Tuning a minibinder against carbon monoxide dehydrogenase

The starting design is a 64-residue minibinder that lays its second strand alongside a strand of its target, carbon monoxide dehydrogenase from Myxococcia, and rests several side chains against a neighboring target helix. Every structure and binding outcome described here is computed rather than measured.

Target sequence: MPKFRHEYTHDVDAVFQLLTSPDALRKRCEALGERDVKVEVSEEGETTKTRVAREVEQELPGFAKKLFKPTNVLVEKEEWQTRGDRKTAKGQLKIVGTGATIDSTITLSPRGTGSVYEIDFHVTAKAPLIRKKLEAFIGETALESLRKQHEHFARVLAG

Starting binder: MYIEIVERRGSKRRTTIYESDDPAALRAAARRIARRARSGTTVRLVVGDRTVWEVDFDPDDLFD

Predicted structure:
Amino acid sequence: MPKFRHEYTHDVDAVFQLLTSPDALRKRCEALGERDVKVEVSEEGETTKTRVAREVEQELPGFAKKLFKPTNVLVEKEEWQTRGDRKTAKGQLKIVGTGATIDSTITLSPRGTGSVYEIDFHVTAKAPLIRKKLEAFIGETALESLRKQHEHFARVLAG
Amino acid sequence: MYIEIVERRGSKRRTTIYESDDPAALRAAARRIARRARSGTTVRLVVGDRTVWEVDFDPDDLFD
């Protein structure tokens, strides 16, 4: 099960604001070169739901080039809750038309005067002959995307 | 270029952003959204840093 972790110098509330800001999420996608972006953020009570849909171009490994399109629509959903001094979320990313999904659990917690973002995720792909290779590729791609996303947010916070 | 829609209903708030490089598609989407949007909705069309079009629907009654 892949894991990703990013430490921030800014506190939980500052980072959470970016992770759930419609404009910040739009700019995240722009910074990564993602196109046709749709962002929805809903707030009700202490629950915040985000949905980010976008088109992504990805270089495909040889085993996947004949089976998959290089351009895919990704739909990302997160449902955030406040739990004491931290924020937690359940997330899902769907790669539309492929049957591939990533399910995740996210924690944004205090660390000293800053915070730490942690995500555990599980890749499920429906590709009988290449399932393990495809799931590994998707997981590696997701880790690289997460690195770029959080580096972007760190730059935004630094001003 | 993007459309921003802010909807308020009671204690619930939803903000939606549609971004596209196709101005005609965005204008068509904005009109479609505006036809359905009633109380407590603001629809904006933004180009670069500027709001080039904005409509507030039925602002005389606040939901929250």

Binder residues Arg13, Thr15, Ile17 and Glu19 make backbone hydrogen bonds with target Glu43, Val41, Val39 and Val37, respectively. On the target helix, Pro22 meets binder Thr15 and Ile17, while Arg26 meets binder Tyr2, Ile17 and Glu19. This design is the first running best, and all substitutions are in the binder.

The first candidate combines Ile5→Val, Lys12→Arg and Glu19→Leu, and the modelled interaction gets stronger. Glu19 forms a salt bridge with target Arg26 but lies near the like charge of target Glu30. Leucine gives up the bridge and packs against target Glu30 and Val37. Position 12 still touches target Glu44, and position 5 has no lasting contact. Elsewhere, binder Ser20 gains a hydrogen bond to target Asp36, and binder Tyr18 loses one to target Lys38. Relief of repulsion may explain the gain, though no substitution is isolated. All three carry forward.

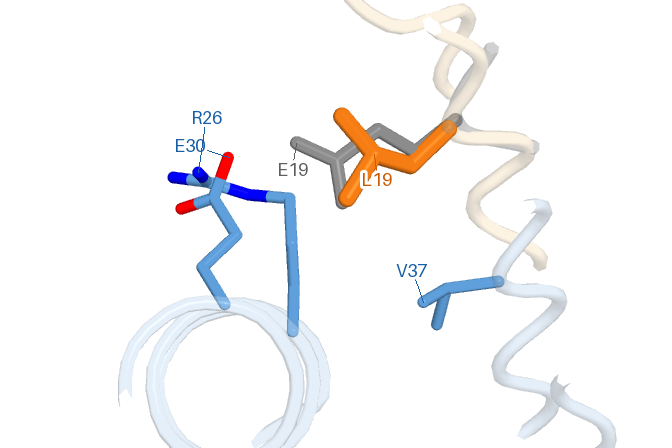
Glu19→Leu, with the old side chain in gray, the new one in orange, and target Arg26, Glu30 and Val37 in blue. Here and below, any dashes link polar atoms that lie close in one sampled model; the description keeps to bonds found in a majority of the models.

With Arg13→Asn and Tyr18→Gln, computed binding goes down sharply. In the running best, Arg13 pairs with target Glu43 through the backbone, and Tyr18 lies against target Lys38. The candidate has no reliable pose, so the cause is unclear, and both substitutions are dropped.

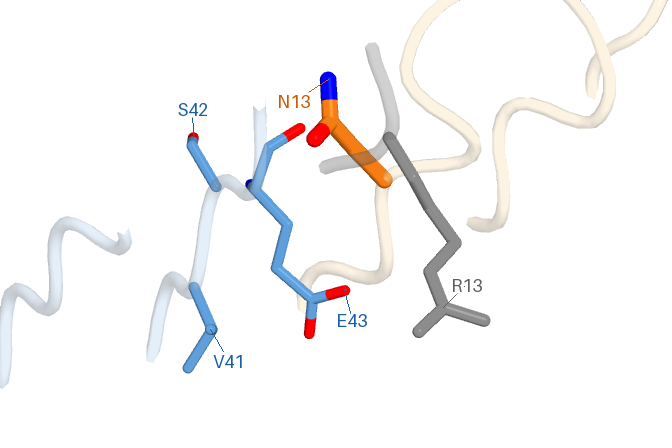
Arg13→Asn laid onto the earlier pose, beside target Val41, Ser42 and Glu43.

Pairing Thr15→Val with Val47→Asp is predicted to stabilize the complex. Val15 keeps threonine's contacts with target Pro22 and Val41, and trading a hydroxyl for a methyl may suit the nonpolar proline ring. Position 47 has no lasting target contact but could contribute indirectly. Although binder Ser20 loses its hydrogen bond, this becomes the running best.

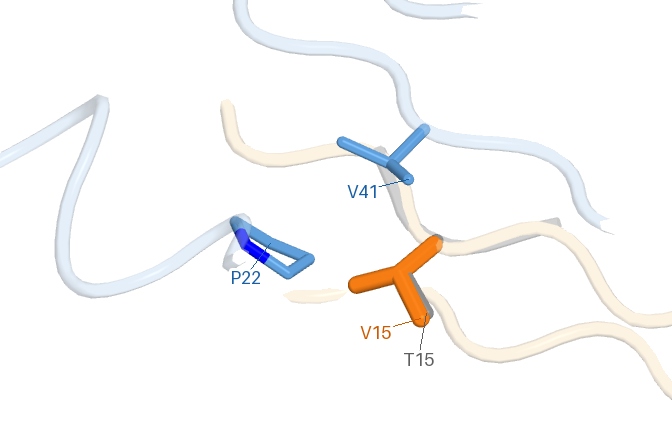
Thr15→Val with target Pro22 and Val41.

For Arg12→Gln, Ile17→Val and Leu19→His together, the predicted effect is strongly negative. The original residues pack along the site, from target Glu44 to Pro22, Arg26, Glu30 and Val37. The candidate cannot be placed with confidence, and the loss cannot be pinned on one substitution.

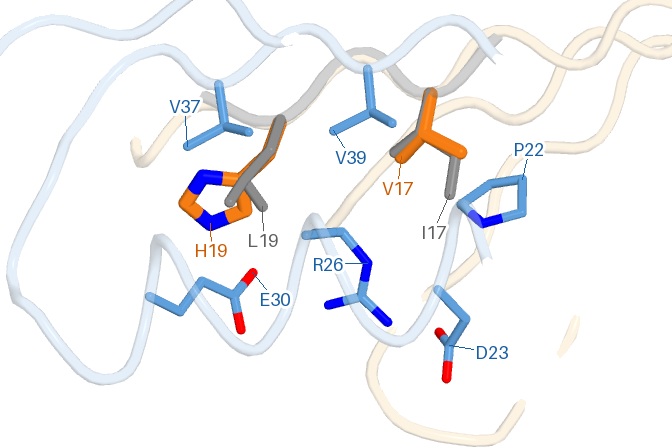
Ile17→Val and Leu19→His among target Pro22, Arg26, Glu30 and Val37.

Next come Tyr2→Phe and Asp21→Val, and the modelled interaction gets weaker. Phenylalanine still leans on target Arg26, while Val21 removes a like charge near target Asp36 and only grazes that residue. Binder Ser20 even regains its hydrogen bond. These contacts do not explain the decline, and the running best stands.

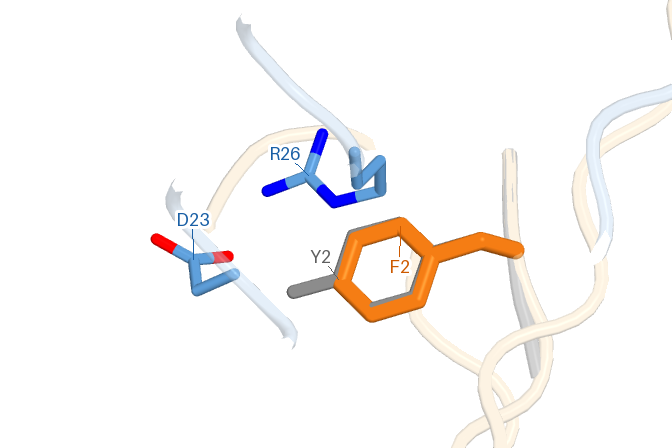
Tyr2→Phe near target Asp23 and Arg26.

Val15→Ile with Ile17→Val is predicted to destabilize the complex severely. Both positions touch target Pro22 in the running best, and the swap moves a single carbon from one to the other. No dependable pose results, suggesting that the placement of nonpolar bulk matters even when its total is unchanged.

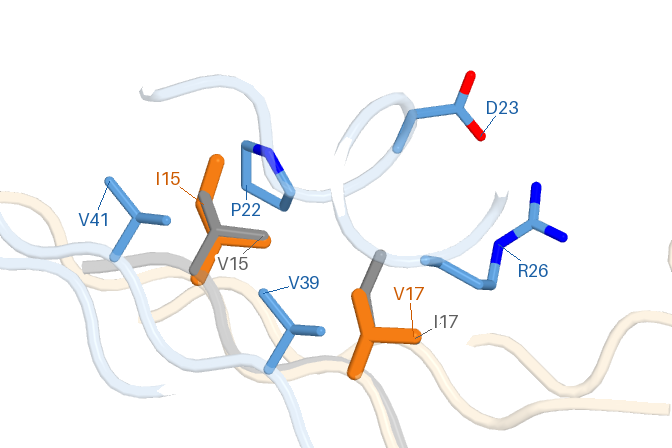
Val15→Ile and Ile17→Val with target Pro22, Arg26, Val39 and Val41.

Under Ile17→Lys and Tyr18→Glu, computed binding goes far down. Charged groups replace side chains that rest on target Pro22, Arg26 and Lys38, and the binder's placement becomes uncertain. Lysine might be repelled by target Arg26, but lost packing at either position could also be responsible.

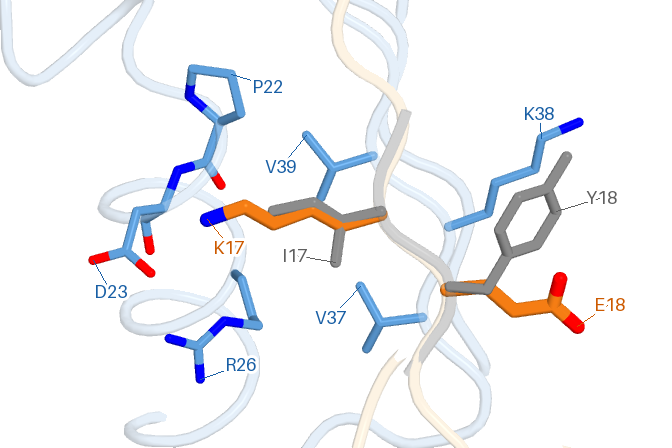
Ile17→Lys and Tyr18→Glu laid onto the earlier pose, near target Pro22, Arg26 and Lys38.

Glu4→Lys is tried alone, and the predicted effect is positive. Glutamate has no steady partner on the target, whereas lysine reaches from the binder's first strand to form a salt bridge with target Asp23. Binder Tyr2 also gains a hydrogen bond to target Arg26, and binder Ile17 now touches Asp23 as well. Here the credit belongs to one substitution, probably through charge pairing with the helix. Lys4 joins the running best.

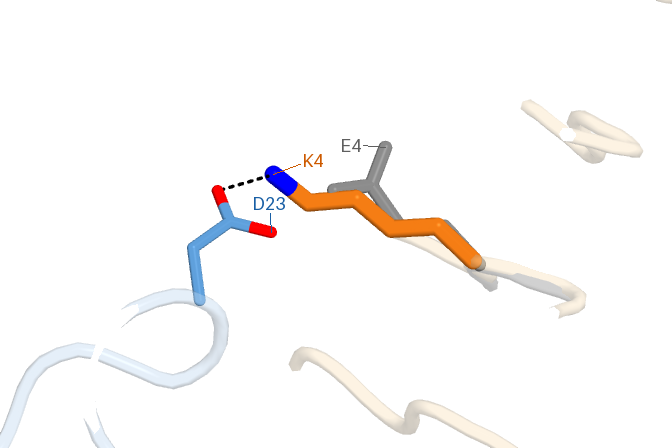
Glu4→Lys with target Asp23.

A candidate carrying Arg14→Thr, Ile17→Trp and Ser20→Asn makes the modelled interaction much weaker. The binder moves to a different site, abandoning Arg14's salt bridge with target Glu40 and Ile17's helix contacts. Trp17 now lies against target Leu143, Glu144 and Arg147, Thr14 touches target Lys3, and Asn20 hydrogen bonds to target Glu7. Tryptophan may be too bulky for the original site. New contacts need not mean improvement, and none of these substitutions is kept.

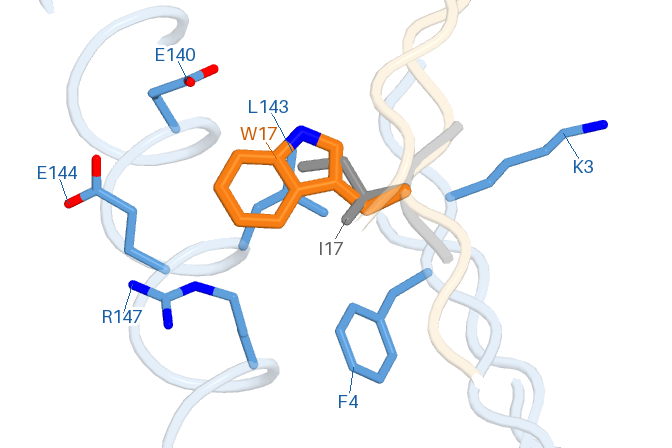
Ile17→Trp with the old binder laid onto the new pose, near target Lys3, Leu143, Glu144 and Arg147.

Arg13→Met and Leu19→Asn have a large negative predicted effect. Both positions retain their backbone pairing, and asparagine adds hydrogen bonds to target Glu30 and the backbone of target Val37, while binder Tyr2 loses its bond to target Arg26. A polar group must shed water to make such bonds, so they may not repay the loss of leucine's packing. Met13 could share the blame.

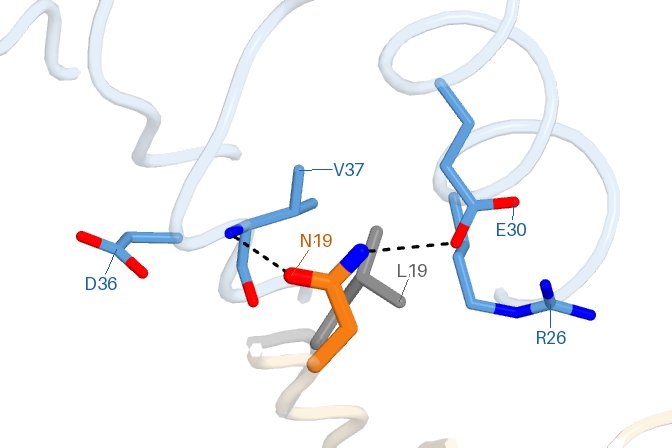
Leu19→Asn beside target Arg26, Glu30, Asp36 and Val37.

When Tyr2→Ser accompanies Arg13→Met, computed binding goes down steeply. No trustworthy pose emerges. Serine is probably too short to reproduce tyrosine's packing and hydrogen bond with target Arg26. However, this candidate and the previous one both remove a positive charge opposite target Glu43, which may matter too.

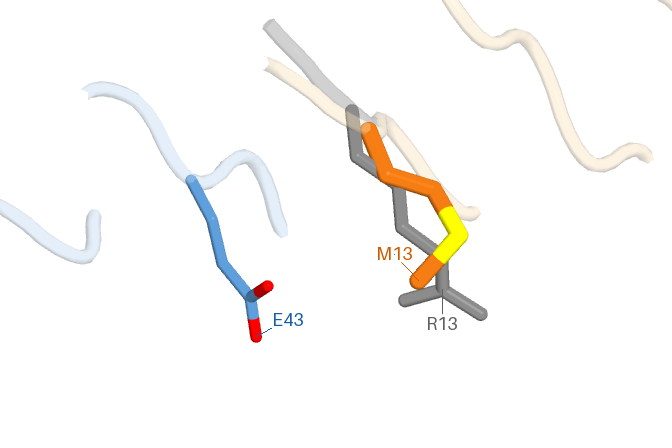
Arg13→Met laid onto the earlier pose, next to target Glu43.

Ile17→Val with Asp21→Ser is predicted to destabilize the complex greatly. Valine preserves the backbone bond to target Val39 and still touches target Pro22 and Arg26, but no longer reaches Asp23 on that helix. Position 21 merely brushes the target, at Arg35 before and Asp36 after. The shorter side chain at 17 seems the likelier cause, since every candidate containing it fares badly, though it is never tested alone.

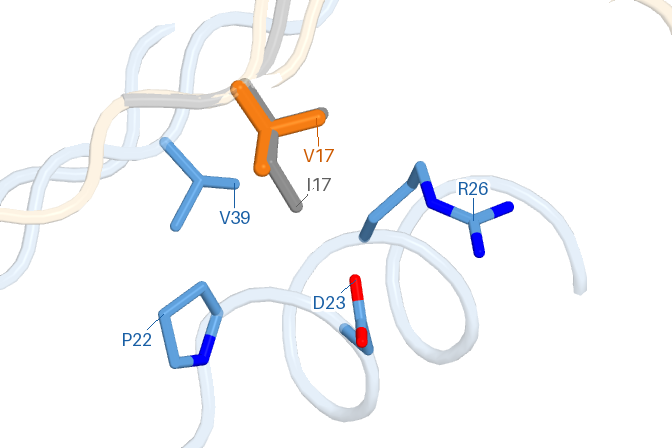
Ile17→Val with target Pro22, Asp23, Arg26 and Val39.

With Lys4→Glu and Leu19→Asp, the modelled interaction gets weaker. The salt bridge to target Asp23 disappears, along with the binder Tyr2 and Ile17 contacts that arrived with it. Asp19 forms a salt bridge with target Arg26 but gives up leucine's packing against target Glu30 and Val37. The new charge pair apparently cannot cover these losses, so Lys4 and Leu19 stay.

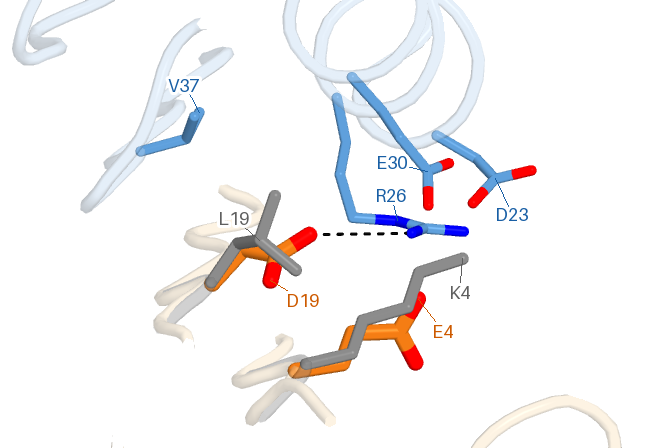
Lys4→Glu and Leu19→Asp with target Asp23, Arg26, Glu30 and Val37.

Glu54→Arg and Phe57→Lys alter the binder's fourth strand, and computed binding goes up. Neither position holds a contact with the target before or after. Elsewhere, binder Leu19 gains packing against target Arg26, and binder Asp21 comes near the like charge of target Asp36. A more positive binder may suit this acidic site, but direct contacts do not explain the gain. Both substitutions are kept.

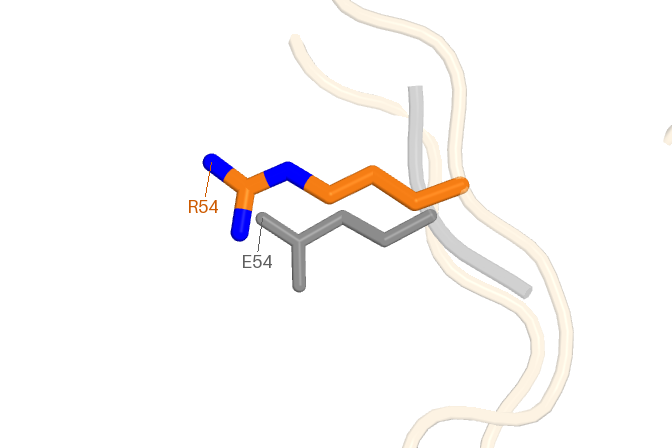
Glu54→Arg, with no target residue close enough to be drawn.

For Arg12→Lys with Ile17→Phe, the predicted effect is heavily negative. The binder finds no convincing pose. Lys12 touches target Glu44 in the starting design just as arginine does, so suspicion falls on the rigid phenyl ring, which may not fit where isoleucine meets the target helix.

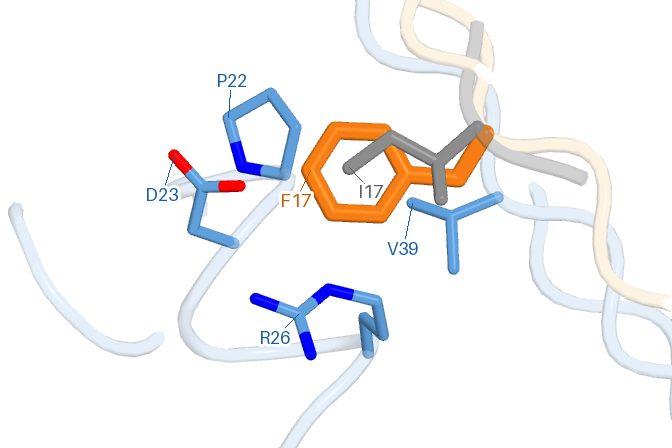
Ile17→Phe laid onto the earlier pose, among target Pro22, Asp23, Arg26 and Val39.

Arg14→Phe and Ile17→Ser leave the modelled interaction far weaker. Arg14 rests on target Ser42 in the running best, and a small, polar serine at 17 is unlikely to replace isoleucine against the helix. With the pose unresolved, that remains an inference.

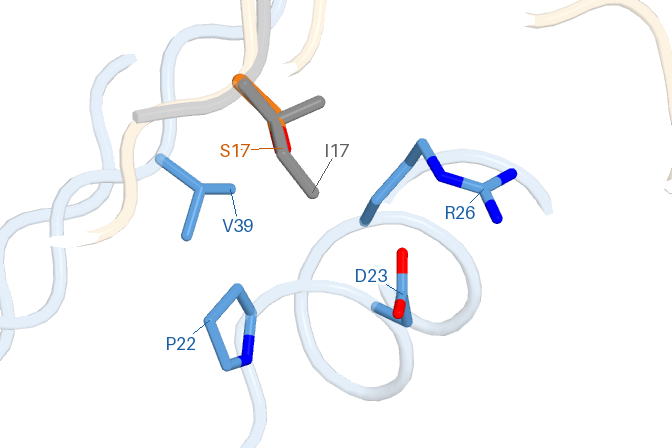
Ile17→Ser laid onto the earlier pose, beside target Pro22, Asp23, Arg26 and Val39.

The overall best design carries Glu4→Lys, Ile5→Val, Lys12→Arg, Thr15→Val, Glu19→Leu, Val47→Asp, Glu54→Arg and Phe57→Lys. Its interface is confidently predicted, and its computed binding is far stronger than that of the starting design.

Final binder: MYIKVVERRGSRRRVTIYLSDDPAALRAAARRIARRARSGTTVRLVDGDRTVWRVDKDPDDLFD

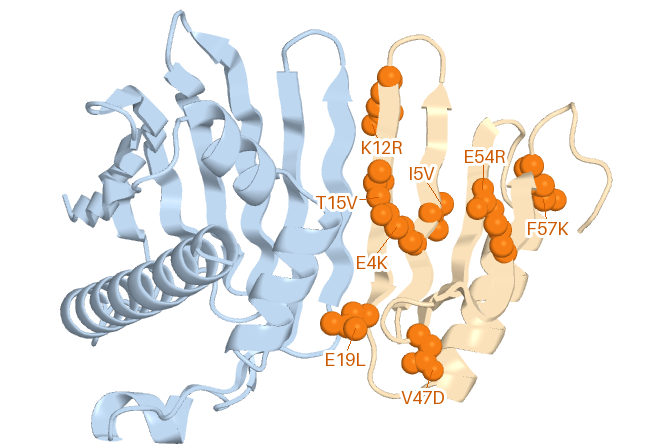
The final complex, with the target in pale blue, the binder in pale orange, and side chains that differ from the start as orange spheres.

Against this target, the predictions favor a strand whose positions 13, 15, 17 and 19 pair with the target backbone from Glu43 to Val37. Toward the helix, they favor aliphatic side chains: valine at 15 on target Pro22, isoleucine at 17 against target Pro22, Asp23 and Arg26, and leucine at 19 against target Arg26, Glu30 and Val37. Around this core, they favor lysine at 4 for target Asp23 and retaining tyrosines at 2 and 18 for target Arg26 and Lys38, with arginines at 12 to 14 along the acidic target strand.

The predictions argue against glutamate at binder position 4, polar or acidic residues at 19, and smaller, aromatic or charged replacements for Ile17. Only position 4 is tested in isolation, so the other preferences are inferred from substitutions made together.